# Side-chain requirements for a minibinder against an Enterococcus DUF1643 domain-containing protein

The site on this Enterococcus DUF1643 domain-containing protein poses a twofold chemical problem. A strand edge offers backbone groups that need hydrogen-bond partners, while the surrounding surface is largely hydrophobic, with charged residues at its rim. A binder must pair with the first and cover the second. All structures and binding effects here are predictions and may be mistaken.

Target sequence: MIEKELVTTQTEVWRDPHHTHRYVFKRQWTIKGKEAEEKLAVVITIRPTDTEPFTNDLSMLLIEKNIRQLGFTGFIAVNLFSYTKAKSPRVF

Starting 76-residue minibinder: MRFKRINKPLKDDKSTIRIPIKDPEFPDKFVRIQRIDGKLYIEIEDENGESVSSSIEVPVGEDVDLEVLVADDLLN

Structure prediction before any mutation:
């Protein structure tokens, strides 16, 4: 049996005008026919990921996978040191 | 990636959640999170409650169910 699902996602990214820093990443999803009460996870990270540079979005996808498995309908990821011009960005 | 829950909804009631940072590079630092009037206010503070980071304001609305999740590496 083949099952079809329609998934709608909305993504919002806050970054500096030069696109060198990402402060906020917000993503929410709705599965048609499986609507749930809106429940968002606020995710705080301060460590740089160990993923390749072009996979910063992949790190967010891994976060999303975990958030879905916990039963949330979306998340807001906040990176307080994403602007790396803070006093010790290399310490991460 | 694993998360630990703070086991409480984040209510829009001006209360403040402080989460200790267990990273040796951030001794005696805390993440301060507050939800007021449909916005999240997030920053890092020292042991005296003084901010040592930029403050981030995120609109979230007053009625959405929110929980704070902390990555394991923040707590370890």
């Amino acid at each position: 049996m083949i099952e079809k699902e329609l998934v709608t996602t909305q993504t919002e990214v806050w970054r500096d005008p030069h696109h060198t820093h990402r402060y906020v990443f917000k993503r929410q999803w709705t599965i048609k026919g499986k609507e749930a009460e809106e429940k968002l996870a606020v995710v705080i990270t301060i460590r740089p990921t160990d993923t390749e540079p072009f996979t910063n979005d992949l790190s967010m996808l891994l976060i999303e996978k975990n958030i879905r498995q916990l039963g949330f309908t979306g998340f807001i990821a906040v990176n307080l040191f994403s602007y790396t011009k803070a006093k010790s960005p290399r310490v991460f | 990636m694993r998360f630990k829950r703070i086991n409480k909804p984040l209510k829009d009631d001006k209360s403040t959640i402080r989460i200790p940072i267990k990273d040796p590079e951030f001794p005696d630092k805390f993440v301060r999170i507050q939800r007021i009037d449909g916005k999240l206010y997030i920053e890092i503070e020292d042991e005296n409650g003084e901010s040592v980071s930029s403050s981030i304001e995120v609109p979230v609305g007053e009625d959405v169910d929110l929980e704070v999740l902390v990555a394991d590496d923040l707590l370890n």

Each variant is made from, and compared with, the best design so far, called the parent sequence. Mutations are always in the binder.

## E to A at position 57

Carrying E to A at position 57, the binder is predicted to be essentially unchanged in binding. Both side chains only graze target W14 from strand 5, so the carboxylate appears dispensable. The parent sequence stays.

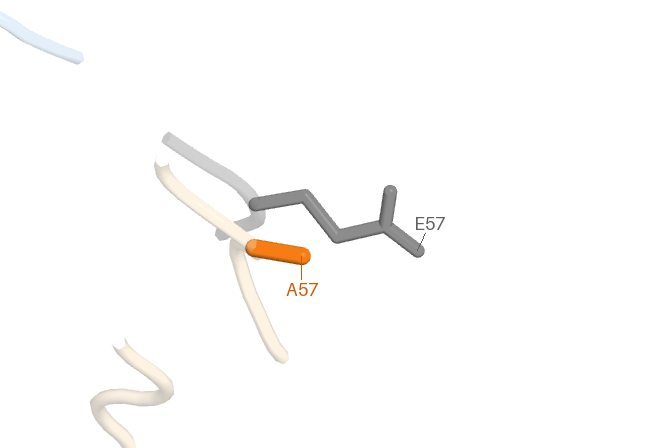
E to A at position 57, with no target residue near enough to draw; close-ups show old side chains in gray, new ones in orange and target residues in blue. These views use one predicted model apiece and draw its polar contacts as dashes; the description keeps to bonds found in a majority of the models.

## F to W at position 26 and L to Y at position 40

This variant is modelled to engage the target about as strongly as the parent sequence. The larger loop ring at 26 keeps target F81 but trades I46 and F92 for S82 and P89. On strand 4, position 40 loses its hold on target V42, while binder P59 gains a backbone hydrogen bond to target K26. Gains and losses may cancel, and neither mutation is kept.

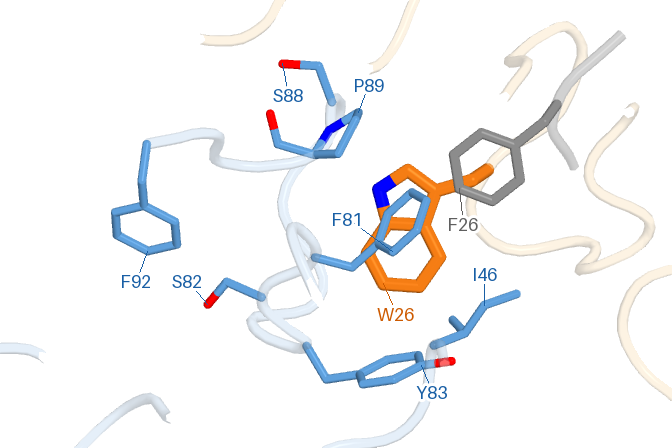
F to W at position 26, with target I46, F81, S82, P89 and F92.

## D to H at position 23 and V to I at position 58

Together, these mutations are a predicted gain for binding. On strand 5, V58 touches only target V24, whereas the longer isoleucine also reaches W14 and I76, plausibly filling a hydrophobic gap. Loop residue 23 gives up its salt bridge with target R47 to lie against I46, and binder E25 pairs with R47 instead. The credit cannot be divided, and both mutations enter the parent sequence.

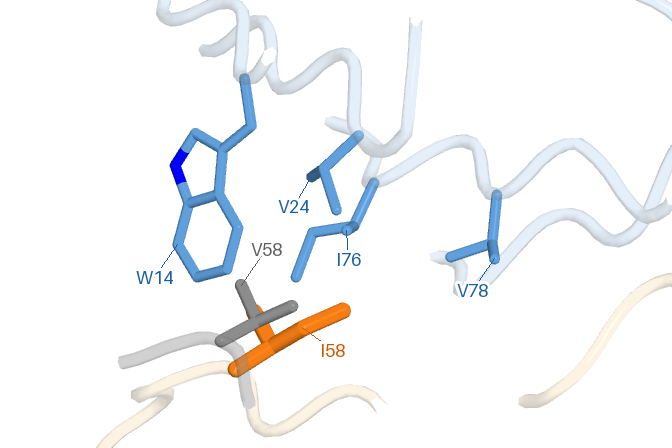
V to I at position 58, with target W14, V24, I76 and V78.

## E to V at position 57 and D to N at position 73

The binder is altered at both positions, and its computed grip stays much as it was. Valine at 57 again merely brushes target W14. In the loop, D73 rests on target I46, which asparagine scarcely reaches. Neither acid seems essential, and the parent sequence is retained.

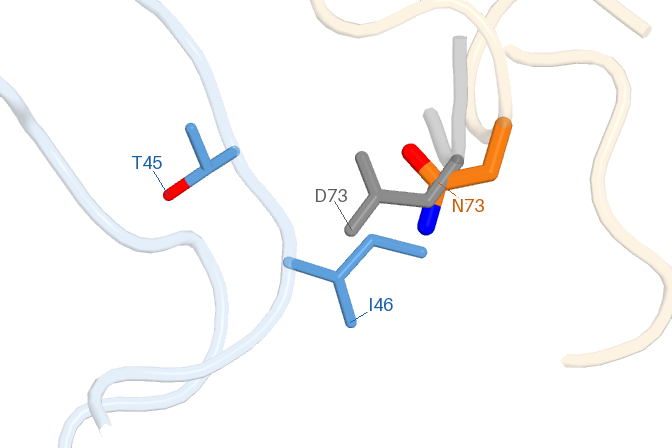
D to N at position 73, with target T45 and I46.

## E to D at position 67

The binder bearing E to D at position 67 is expected to engage the target about as tightly as the parent sequence. This strand 6 residue keeps its contact with target F72 and its hydrogen bonds to L40 and V42. Those bonds join backbone to backbone, which probably explains why shortening the side chain matters little. E67 remains.

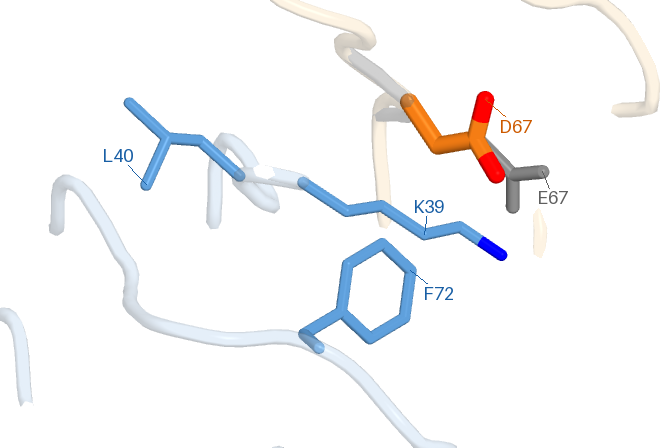
E to D at position 67, with target K39, L40 and F72.

## I to V at position 33

In this variant, predicted recognition of the target is intact. I33, on strand 3, sits against target I44, and valine, one carbon smaller, nearly loses touch. That contact alone seems to contribute little. The mutation is set aside.

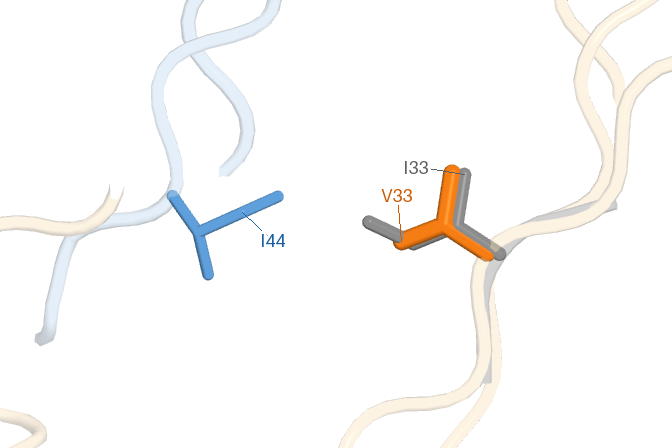
I to V at position 33, with target I44.

## F to Y at position 3

Carrying F to Y at position 3, the binder shows little change in computed binding. The strand 1 ring loses target V43 but still meets the helix at I63 and N66, where there is apparently room for a hydroxyl. The parent sequence keeps F3.

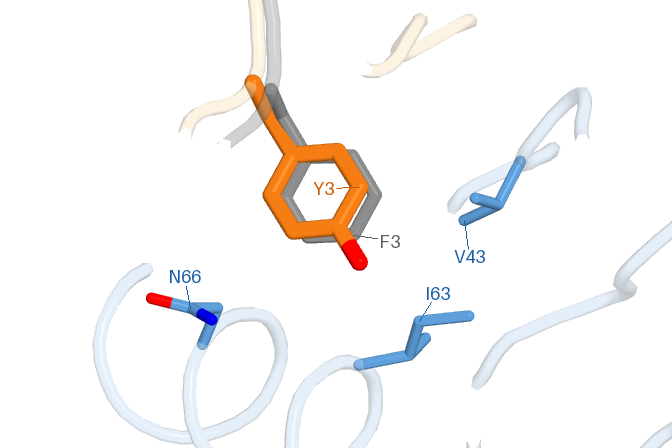
F to Y at position 3, with target V43, I63 and N66.

## L to F at position 69

The variant with L to F at position 69 is predicted to engage the target more strongly than the parent sequence. On strand 6, leucine packs only against target A41. Phenylalanine adds V43, I67, L70 and F72 while preserving the backbone bonds to V42 and I44, and so appears to fill a nonpolar pocket between strand and helix. Binder E67 also regains a salt bridge with target K39. This variant becomes the parent sequence.

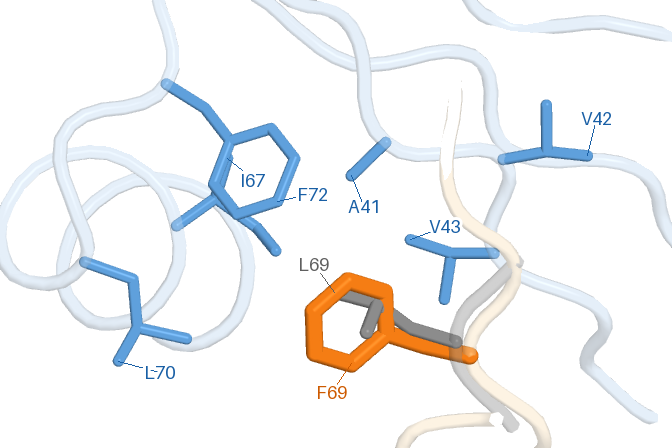
L to F at position 69, with target A41, V42, V43, I67, L70 and F72.

## E to D at position 67 and F to Y at position 69

This pair is a predicted loss for binding. D67 lacks the salt bridge to target K39, and Y69 loses target V43 and I67, although both keep their backbone bonds. Since aspartate is tolerated in an earlier parent, the likelier cause is a hydroxyl unsuited to the nonpolar pocket, but tyrosine is not tested alone. Both mutations are dropped.

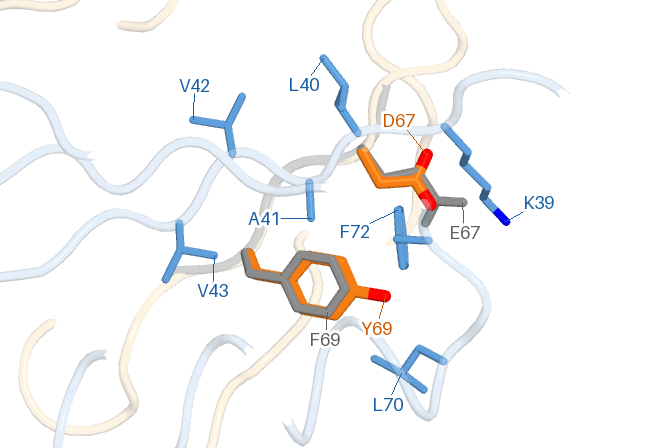
F to Y at position 69 and E to D at position 67, with target K39, L40, A41, V43, L70 and F72.

## D to R at position 65

The binder is altered by D to R at position 65, and its modelled grip is about the same. At the start of strand 6, either residue touches target K39 and bonds to the L40 backbone. Arginine adds a salt bridge with target E37, perhaps too exposed to water to help. D65 stays.

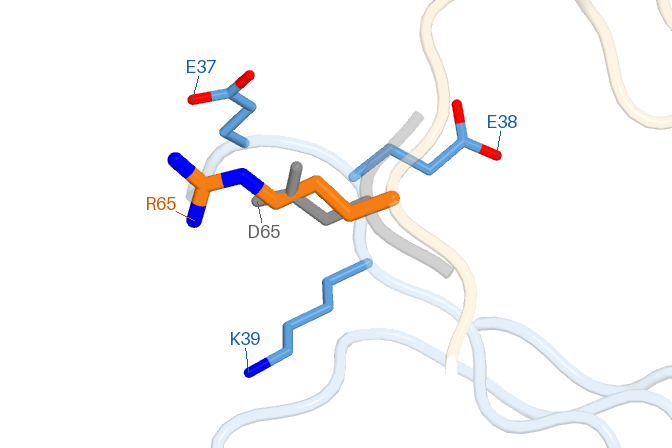
D to R at position 65, with target E37, E38 and K39.

## I to Y at position 56

The binder bearing I to Y at position 56 is computed to hold the target about as tightly as the parent sequence. On strand 5, isoleucine skims target W14, V24 and V78, whereas tyrosine settles against Y23 and F92. The new aromatic contacts bring no evident benefit and are not carried forward.

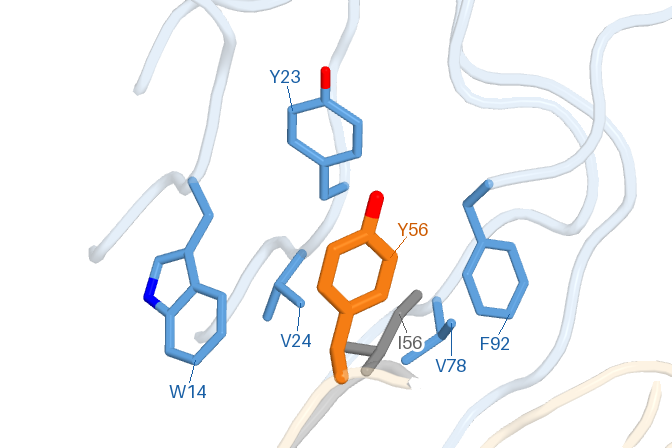
I to Y at position 56, with target W14, Y23, V24, V78 and F92.

## L to W at position 74

In this variant, modelled recognition is largely unaffected. Loop residue L74 nestles among target I44, T45, I46 and L80, while tryptophan retains only I46. Binder F3 meanwhile gains target N66 and I67, possibly compensating. The parent sequence stands.

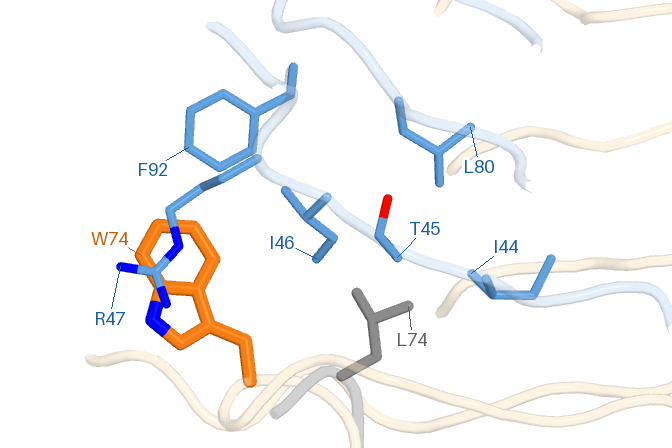
L to W at position 74, with target I44, T45, I46, R47, L80 and F92.

## I to Y at position 33 and D to N at position 65

Carrying both mutations, the binder is severely impaired in predicted binding. N65 keeps the contacts of aspartate, but Y33 loses target I44, and binder L40 separates from target V42. Because position 33 accepts the smaller valine and position 65 accepts even a charge reversal, the bulky tyrosine is the main suspect, though unproven. Neither mutation is adopted.

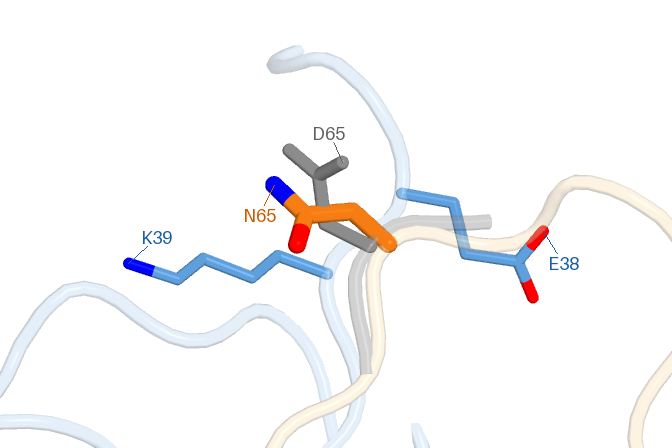
D to N at position 65, with target E38 and K39.

## E to F at position 67 and L to M at position 74

This variant is expected to engage the target less strongly than the parent sequence. F67 replaces the salt bridge to target K39 with simple packing, keeping F72 and the backbone bonds. The more flexible M74 loses target T45 but holds I44, I46 and L80. These modest shifts do not identify the cause, and both mutations are discarded.

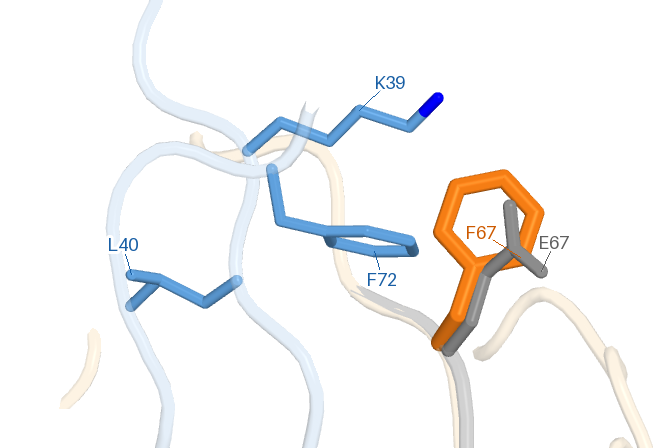
E to F at position 67, with target K39, L40 and F72.

## F to L at position 26

By prediction, F to L at position 26 is a gain for binding. Both side chains lie against target L80 and F81, so the contacts do not explain the result. A smaller aliphatic group may simply seat this loop more comfortably. L26 joins the parent sequence.

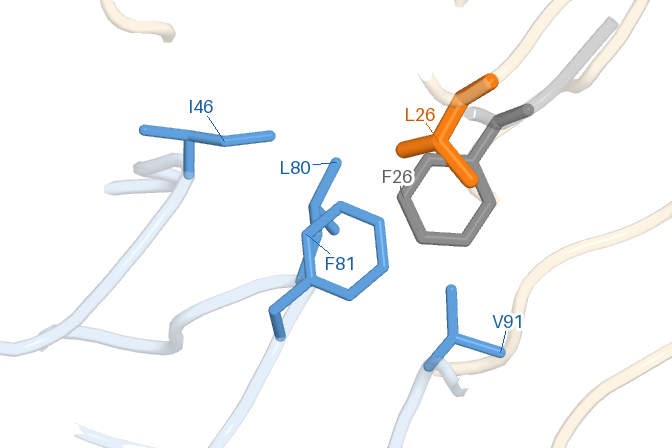
F to L at position 26, with target I46, L80, F81 and V91.

## E to Y at position 67

The binder is altered by E to Y at position 67, and its predicted grip is essentially maintained. Tyrosine packs against target K39 and F72 and keeps both backbone bonds. The lost salt bridge thus seems dispensable, and is unlikely by itself to explain the earlier losses involving this position. E67 is kept.

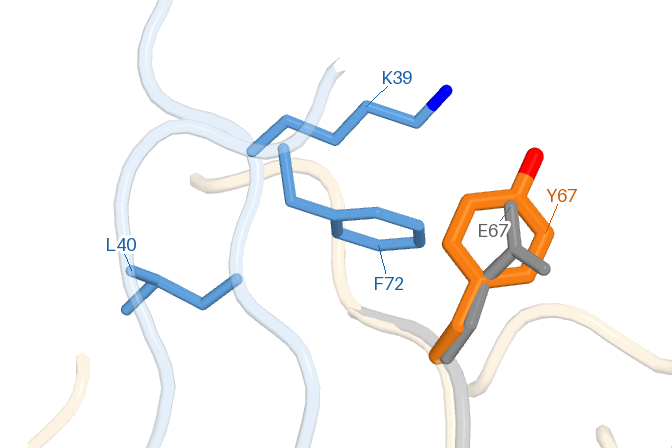
E to Y at position 67, with target K39, L40 and F72.

## The best design

The best design carries D to H at position 23, F to L at position 26, V to I at position 58 and L to F at position 69. Its predicted binding is far better than that of the start, and its interface is modelled with confidence.

Final sequence: MRFKRINKPLKDDKSTIRIPIKHPELPDKFVRIQRIDGKLYIEIEDENGESVSSSIEIPVGEDVDLEVFVADDLLN

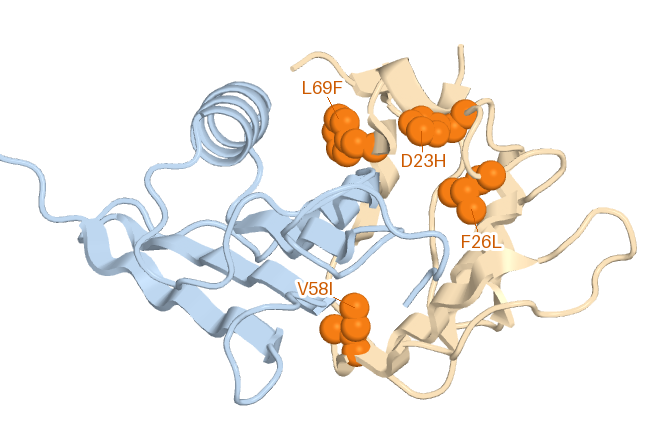
The final complex, with the target in pale blue, the binder in pale orange and side chains that differ from the start as orange spheres.

## What the target wants from a binder

The predictions favor a strand that pairs with the backbone of target L40, V42 and I44 through binder positions 65, 67, 69 and 71. Position 69 does best with phenylalanine, which reaches the pocket lined by target A41, V43, I67, L70 and F72. Leucine is preferred to phenylalanine at 26, against target L80 and F81. Isoleucine at 58, covering target W14, V24 and I76, is favored together with histidine at 23, beside target I46.

Charge seems secondary, since positions 57, 65 and 67 accept quite different side chains. Extra bulk at 56 or 74 brings no predicted reward. Tyrosine at 33 or 69 and the combination of F67 with M74 are best avoided, although the evidence for each comes only from a double mutant.